The starting design was an 89-residue helical minibinder directed against a cellulase from Puccinia.

Target sequence: MLLSSYKLFSLLPMTIAFGQGVKALNLFRGPSQQDVKRWAGVNLAGLEFGMQNTGTMNQDPMEPPPISQIQHFRAENVTAFRIPISWQRMQPKIMGPLDPDSLQLLSKYVNSALACKASVIIDLHNYARRDGKVIGEAEDLPASSLVDFWTRIAQKFGEFPEVGFGIMNEPHDVKLDIWIETLQAVVTAIRKAGATNKIILPADNWSHLQTFATSYNAGMSKIHNPDGSCTGLIFEIHQYFDSDGSGTSAGCPVPHTKELQEVVALLAKDDRQAMITEFGGGHNPDCPSVLADFVEEAHKSFPQILGYFLWGAGAFHQDYTLVVTVEKDGEWVDQSNFLAIQKFMDPGPKRNQIGWMH

Starting sequence: MSKKFDFENMEYTDEDDIRGTMIFLKFLDFHDVAKIVTEEEFDAAFDELADWLQMPKFIFKIPDVRNFLKGIVKMTPEERQKLRKKLRQ

Predicted starting complex, target first:
């Protein structure tokens, strides 16, 4: 429990006097988690810096996300954060203990977000790889390596229902049948560790929207909990709007609203859910309207689309093509792509009744 | 005004109270709790907590907040584990 009350003038002495337990100060900011249904988020990048799409770490240093962005975005009606991490930094030896300093740092961000009544995805940002080897395909990187990692994470964070486990970022050039078996083993292990948290399941092909149905029908839809249910199993979607969908160019010439509608229809048929855990565009005049149209469709598709997470906030600098907020004179200045989607985010029900103290 | 938390008879049914207590217990997992004894050591721990959660330091100087958190710190490891289990019900 962390008690924080920017509401001291709203915390009448009688509330403190008459309370059983620690509700006297109502120290957590933002709407209650019971009131928040949608994961409307941003990515807080930086803990993964140096990670390449080959699953190798280059020499770039980690840059901790500016933690003040959590309260900033929460005040802007963001309800969730995705926090990319590096496997190598979190667990320096395969099957070894989690690095204590890395674990403490991750816990700082997770618990700061939880203290603001936000949800969090812990994102293992490794592209289905470690040091150039594909999980489950290389002899010395078996599926049990990933199972071990997520068992340790579930033991540390499974006690917080607002934490989701983002099993892997953007698997690509993998054998799908092997990847599905790996994901099934991870799901089974997380549930056996006692964690009922949301598990975010990425398919092959960079989790692209366009190939979702193919991978879904090929076996992603069959991944299940040990009890046979699919409770808390959420599919992952990544979508950018540049010509090749990689998010490496500034423009947004290709809308994807039609493909989203098709995936939503598939999800609705099976009573399943997905999250769009990365999407975005560069600093180009066509991007805000394309992103707004896409988010509007995602909102219309609730609860099949449980959430969306704009890329990218965190430690990115002003010159990063996809940056969504920059610091100026000690304040965060949101960029046009965030502002274009912010208008769809649900205002906190208590924000109008109980001011946020900053 | 004299307020005390009744740890013996407290009910942890409010989701915000449960979340906050669980967050504090997680914070303590990263500390040698037995070494938090003097007022100066409590002050240092609560300053660190404020930074960890990005909260103003004055929050942890409020007597009811401070006394509740100190009460948890003064528990034995076994008592804190019992509390953790109670909060997860």
């Amino acid at each position: 429990m962390l008690l924080s009350s920017y509401k001291l003038f709203s915390l009448l002495p009688m509330t403190i006097a008459f309370g059983q337990g620690v509700k006297a100060l109502n120290l957590f900011r933002g709407p209650s988690q019971q009131d928040v249904k949608r994961w409307a988020g941003v990515n807080l990048a930086g803990l993964e810096f140096g990670m390449q799409n080959t699953g190798t770490m280059n020499q770039d240093p980690m840059e901790p996300p500016p933690i003040s962005q959590i309260q900033h975005f929460r005040a802007e009606n963001v309800t969730a954060f995705r926090i990319p991490i590096s496997w190598q930094r979190m667990q320096p030896k395969i099957m070894g203990p989690l690095d204590p300093d890395s674990l403490q740092l991750l816990s700082k961000y997770v618990n700061s977000a939880l203290a603001c009544k936000a949800s969090v995805i812990i994102d293992l940002h490794n592209y289905a790889r470690r040091d150039g080897k594909v999980i489950g395909e290389a002899e010395d990187l078996p599926a049990s390596s990933l199972v071990d990692f997520w068992t340790r994470i579930a033991q540390k964070f499974g006690e917080f229902p607002e934490v989701g486990f983002g099993i892997m970022n953007e698997p690509h050039d993998v054998k799908l049948d092997i990847w599905i078996e790996t994901l099934q083993a991870v799901v089974t292990a997380i549930r056996k560790a006692g964690a009922t948290n949301k598990i975010i399941l990425p398919a092959d092909n960079w989790s692209h929207l366009q190939t979702f149905a193919t991978s879904y029908n090929a076996g992603m839809s069959k991944i299940h909990n040990p009890d046979g249910s699919c409770t808390g199993l959420i599919f992952e979607i990544h979508q950018y709007f540049d010509s090749d969908g990689s998010g490496t160019s500034a423009g947004c010439p290709v809308p994807h609203t039609k493909e989203l509608q098709e995936v939503v229809a598939l999800l609705a048929k099976d009573d399943r859910q997905a999250m769009i855990t990365e999407f975005g565009g560069g600093h180009n005049p066509d991007c805000p309207s394309v992103l707004a149209d896409f988010v509007e469709e995602a909102h219309k598709s609730f609860p099949q689309i449980l959430g969306y997470f704009l890329w990218g906030a965190g430690a990115f600098h002003q010159d990063y093509t996809l940056v969504v907020t920059v610091e100026k004179d000690g304040e965060w200045v949101d960029q046009s792509n965030f502002l274009a989607i912010q208008k769809f985010m649900d205002p906190g029900p208590k924000r109008n009744q109980i001011g946020w103290m900053h | 005004m004299s307020k005390k938390f009744d740890f013996e008879n407290m009910e942890y049914t409010d989701e915000d109270d449960i979340r906050g207590t669980m967050i504090f217990l997680k914070f303590l997992d990263f500390h040698d709790v037995a070494k938090i004894v003097t007022e100066e050591e409590f002050d240092a721990a609560f300053d660190e907590l404020a930074d960890w959660l990005q909260m103003p330091k004055f929050i942890f100087k409020i007597p009811d907040v401070r006394n509740f958190l100190k009460g948890i710190v003064k528990m034995t490891p076994e008592e804190r584990q019992k509390l953790r289990k109670k909060l997860r019900q």

All structures and outcomes described here were computed, and none was confirmed by experiment.

The binder's first helix laid Met22, Ile23 and Phe30 against the target helix spanning Leu103 to Ala115 and the loop bearing Phe160. Binder Trp52 and Leu53 met the same target helix, while binder Gln54 reached target Ile67 and Gln71. Salt bridges to target Lys108, Lys117, Glu159 and Glu162 accompanied this packing.

## Trial 1: Gln54 and Met55

The model indicated that changing glutamine 54 to tyrosine and methionine 55 to histidine greatly weakened the interface, so the start remained the working design. In this binder loop, Gln54 had rested on target Ile67 and formed a backbone hydrogen bond to target Gln71, whereas Met55 only grazed the target. The variant could not be placed reliably. Two rings may have been hard to accommodate, but their effects were not separated.

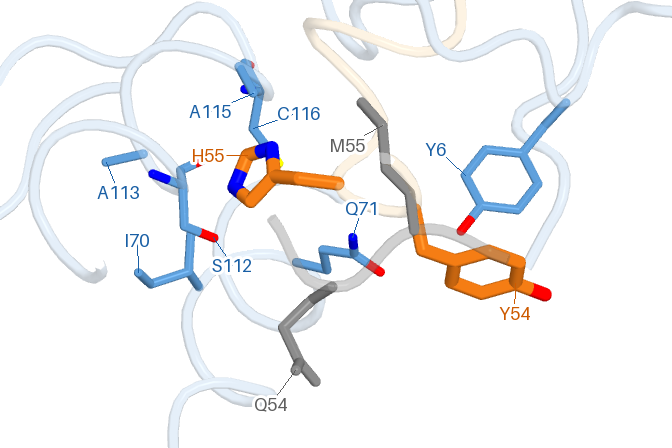
Glutamine 54 to tyrosine and methionine 55 to histidine, overlaid on the earlier pose, with old side chains gray, new ones orange and target residues, including Tyr6, Gln71 and Ala115, blue. These views use one predicted model apiece and draw its polar contacts as dashes; only those that persist from model to model count as bonds in the text.

## Trial 2: Arg84

Against the working design, arginine 84 to serine was predicted to tie on binding, and it was not kept. In the binder's fifth helix, a salt bridge to target Glu159 became a hydrogen bond, within a different pose. The positive charge therefore appeared dispensable.

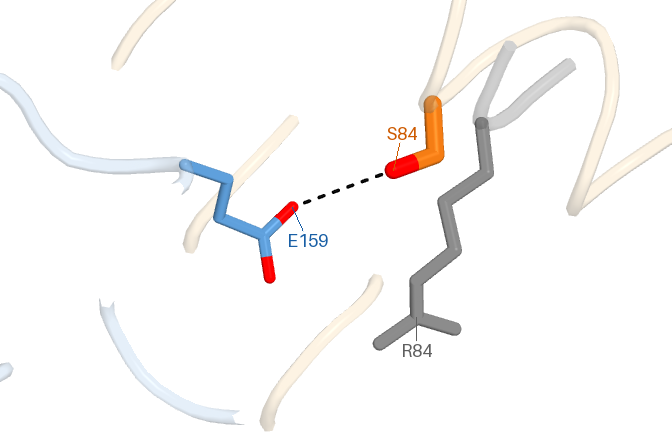
Arginine 84 to serine beside target Glu159.

## Trial 3: Phe58

With phenylalanine 58 changed to lysine, the binder was predicted to bind far better, and this became the working design. The ring, in the third helix, had contacted target Leu8, but the lysine found no lasting partner. As the pose shifted, binder Arg19 gained a hydrogen bond to the backbone of target Leu114, and packing against target Ile16, Lys23 and Leu27 disappeared. Lysine tolerates solvent well and may have favored an arrangement less reliant on those N-terminal target residues.

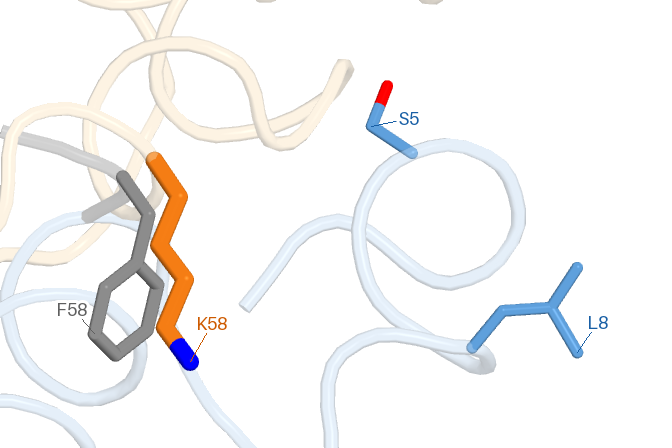
Phenylalanine 58 to lysine, with target Ser5 and Leu8.

## Trial 4: Asp17 and Lys26

For the variant combining aspartate 17 to glutamine with lysine 26 to asparagine, predicted affinity improved greatly, and both first-helix changes were carried forward. Binder Asp17 had hydrogen-bonded to the target backbone at Met14 and Thr15; the glutamine did so at Leu12 and lay against target Leu11. Position 26 exchanged a salt bridge to target Glu159 and a hydrogen bond to the Lys156 backbone for a hydrogen bond to target Asn111, while still touching Phe160.

In the shifted pose, binder Lys3 paired with target Glu76, binder Phe5 met target Gln71, and binder Arg19 no longer sat near the like charge of target Lys117. Neutral amides, which both donate and accept hydrogen bonds, may have suited these sites, although neither change could be credited alone.

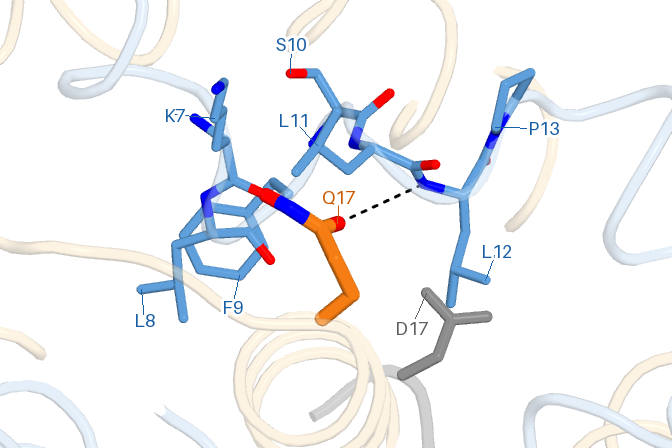
Aspartate 17 to glutamine along target residues Lys7 to Pro13.

## Trial 5: Phe7 and Gly20

The effect of changing phenylalanine 7 to tryptophan and glycine 20 to glutamate was to reduce modelled binding, and both were dropped. Binder Phe7 had nestled against target Gln71, Ala115 and Cys116, contacts that tryptophan did not maintain. Position 20, in the first helix, had no stable partner before or after, and binder Ile23 lost target Phe160. The larger ring may have fitted poorly, though the added charge could also have contributed.

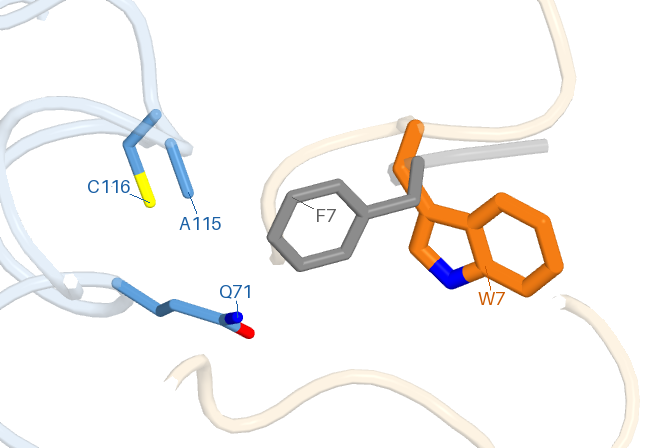
Phenylalanine 7 to tryptophan, with target Gln71, Ala115 and Cys116.

## Trial 6: Gln17

According to the model, glutamine 17 to methionine weakened the interface, so glutamine stayed. Methionine settled against target Leu25 instead of Leu11, and binder Lys3 lost its packing against target Glu76. A thioether cannot donate a hydrogen bond as an amide does, and losing the bond to the backbone of target Leu12 plausibly explained the decline.

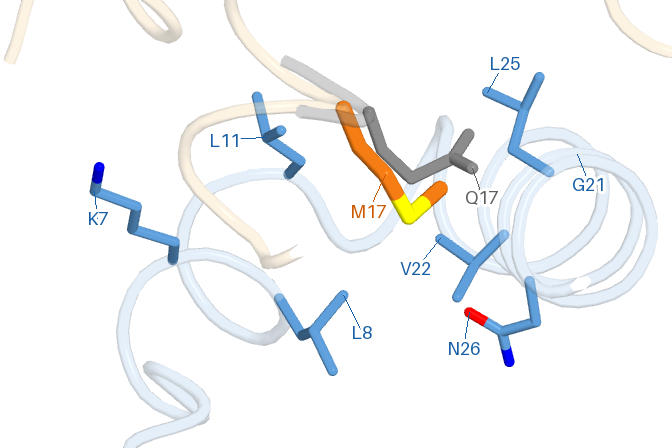
Glutamine 17 to methionine, with target Leu11, Val22 and Leu25.

## Trial 7: Lys3 and Leu83

Against the working design, lysine 3 to histidine with leucine 83 to valine was expected to lose on binding, and the pair was set aside. Binder Lys3, in the N-terminal loop, had formed a salt bridge with target Glu76, whereas the shorter, mostly neutral histidine merely brushed target Ala75. Binder Ile23 also lost target Phe160. Neither residue at position 83 engaged the target consistently, so the missing salt bridge seemed the likelier cause, although an effect on the fifth helix remained possible.

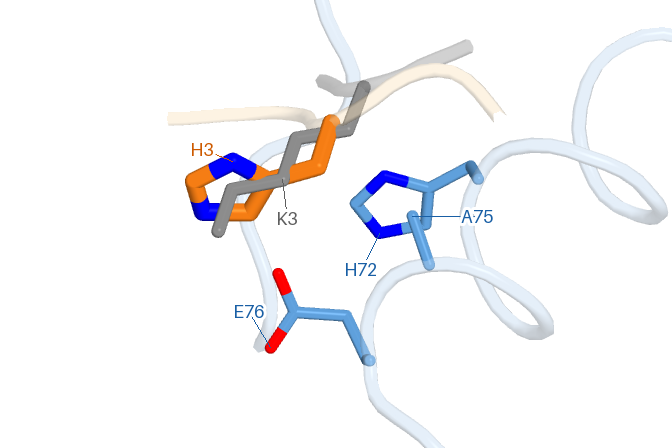
Lysine 3 to histidine, with target His72, Ala75 and Glu76.

## Trial 8: Gln17 and Phe30

After glutamine 17 to valine and phenylalanine 30 to aspartate, the binder was predicted to bind far worse, and neither change was retained. Valine contacted target Val22 but lacked the hydrogen bond to Leu12. Binder Phe30 had covered target Leu103, Gln104, Ser107 and Lys156, whereas aspartate offered only a salt bridge to Lys156. Binder Arg19 also returned near the positive target Lys117. Any of these differences could have mattered.

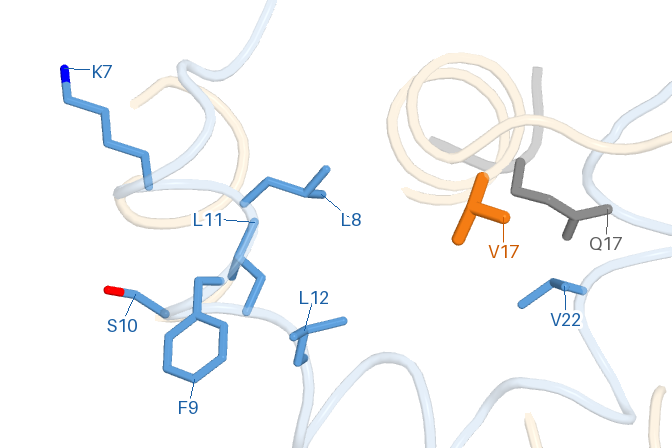
Glutamine 17 to valine, with target Leu11, Leu12 and Val22.

## Trial 9: Gln54

For the glutamine 54 to serine variant, computed affinity declined sharply, leaving the working design unchanged. The backbone hydrogen bond to target Gln71 survived, but packing against target Ile67 vanished as the pose shifted. Serine was probably too short to supply that contact.

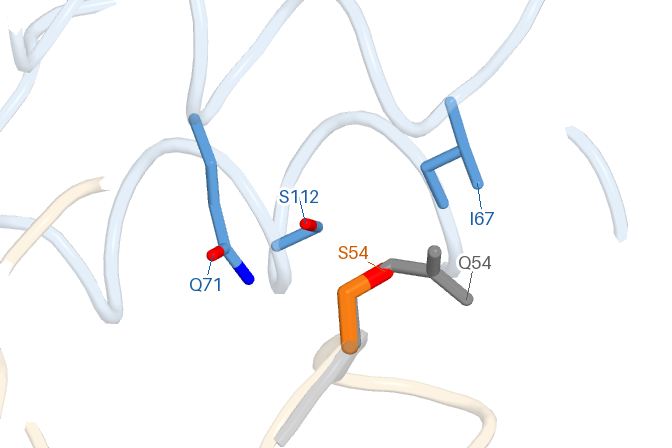
Glutamine 54 to serine, with target Ile67, Gln71 and Ser112.

## Trial 10: Ser2

Changing serine 2 to alanine did essentially nothing to predicted binding, and serine was kept. Near the binder's N terminus, it had leaned on target Glu331, which alanine scarcely reached. The hydroxyl and this contact apparently contributed little.

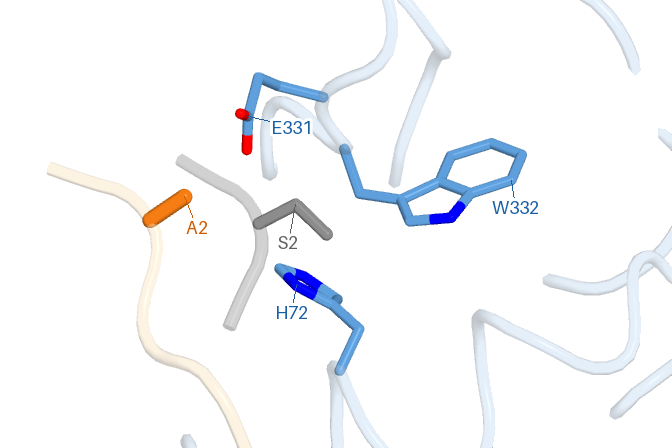
Serine 2 to alanine, with target His72, Glu331 and Trp332.

## Trial 11: Phe30

In the model, phenylalanine 30 to glutamine severely weakened the interface, and it was discarded. Glutamine touched and hydrogen-bonded to target Gln104 but gave up Leu103, Ser107 and Lys156. Binder Asn26 switched from target Asn111 to Glu159, binder Asp29 lost its salt bridge to target Lys156, and binder Trp52 left target Gln104. This single change suggested that a polar contact could not replace the broad, nonpolar face of the ring.

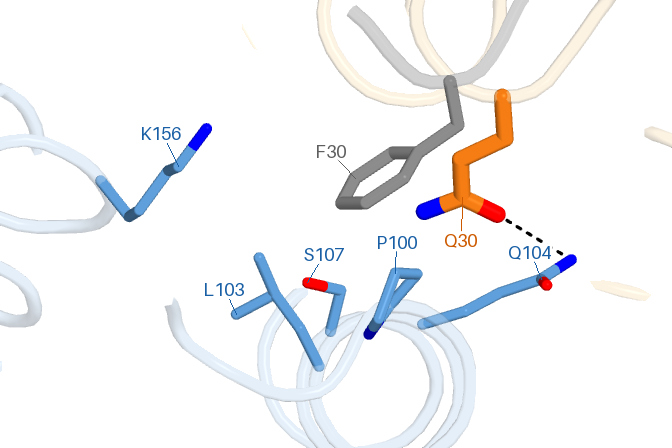
Phenylalanine 30 to glutamine, with target Leu103, Gln104, Ser107 and Lys156.

## Trial 12: Ile23 and Leu53

Compared with the working design, isoleucine 23 to valine with leucine 53 to proline lost heavily on predicted binding and was rejected. Both original side chains had pressed against target Asn111 and Ala115, and the isoleucine also reached target Leu114 and Phe160. No dependable pose emerged, leaving the new contacts unknown. Valine may have thinned the packing, and proline may have distorted the end of the binder's second helix.

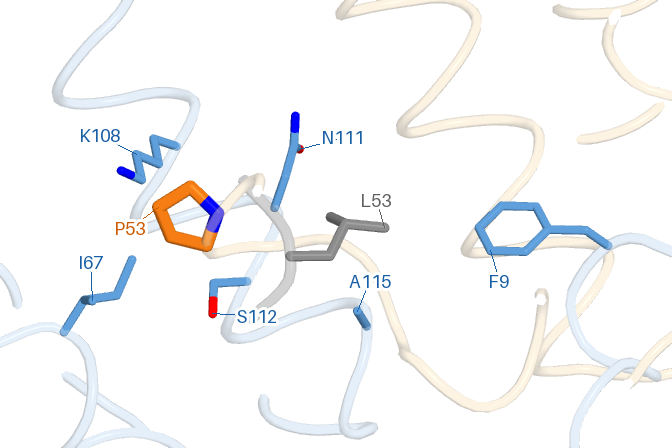
Leucine 53 to proline, overlaid on the earlier pose, with target Asn111, Ser112 and Ala115.

## Trial 13: Lys3

With lysine 3 changed to tyrosine, the binder was expected to bind worse, so lysine remained. Tyrosine only skimmed target Gln71, forfeiting the contacts with target Ala75 and Glu76. As with histidine, the result pointed to the value of a positive charge opposite that glutamate.

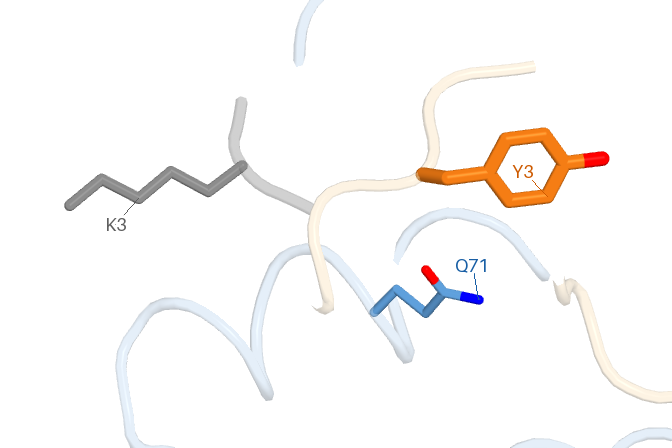
Lysine 3 to tyrosine near target Gln71, with the earlier binder overlaid on the new pose.

## Trial 14: Phe5 and Phe30

For the variant carrying phenylalanine 5 to tyrosine and phenylalanine 30 to aspartate, predicted affinity declined, and the working design stood. Binder Phe5 had contacted target Gln71, Arg74 and Cys116, but the more polar tyrosine held no stable contact. In a different pose, aspartate hydrogen-bonded to target Ser107 and, through its backbone, Gln104, and paired with target Lys156. These interactions apparently did not offset the lost aromatic packing, though the two changes could not be disentangled.

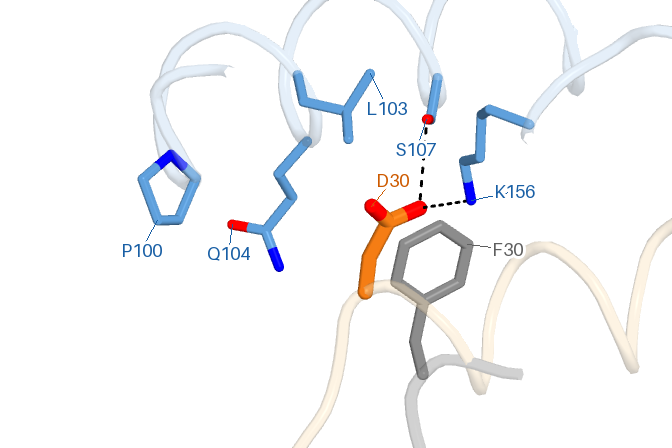
Phenylalanine 30 to aspartate, with target Leu103, Gln104, Ser107 and Lys156.

## The resulting design

The best design came from trial 4 and combined phenylalanine 58 to lysine, aspartate 17 to glutamine and lysine 26 to asparagine. Its interface was modelled with confidence, and its predicted binding far exceeded that of the start.

Final sequence: MSKKFDFENMEYTDEDQIRGTMIFLNFLDFHDVAKIVTEEEFDAAFDELADWLQMPKKIFKIPDVRNFLKGIVKMTPEERQKLRKKLRQ

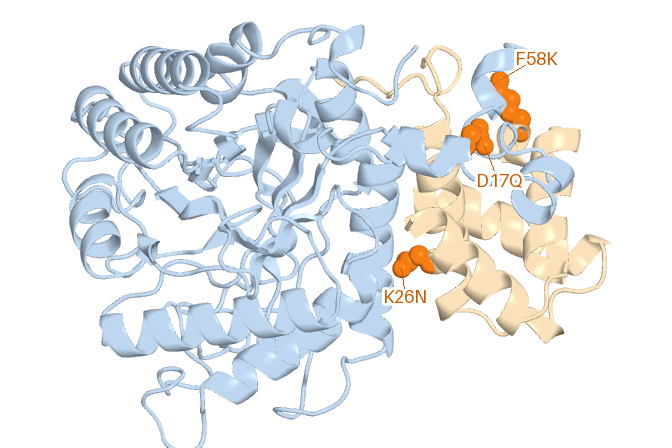
The final complex, with the target pale blue, the binder pale orange, and binder Gln17, Asn26 and Lys58 as orange spheres.

The predictions favored a binder presenting nonpolar side chains at Ile23, Phe30, Trp52 and Leu53 to the target helix from Leu103 to Ala115, with binder Phe5 and Phe7 beside target Gln71 and Cys116. Single changes most clearly supported a ring at binder position 30, glutamine's reach at 54, an amide at 17 and a positive charge at 3. Lysine was preferred to phenylalanine at 58, asparagine at 26 was supported only alongside Gln17, and positions 2 and 84 tolerated smaller residues. The predictions disfavored trading aromatic packing for polar contacts, shortening Gln54, or removing the bonds made by Lys3 and Gln17; paired changes also cautioned against enlarging the rings at 5 and 7, adding rings at 54 and 55, or placing proline at 53.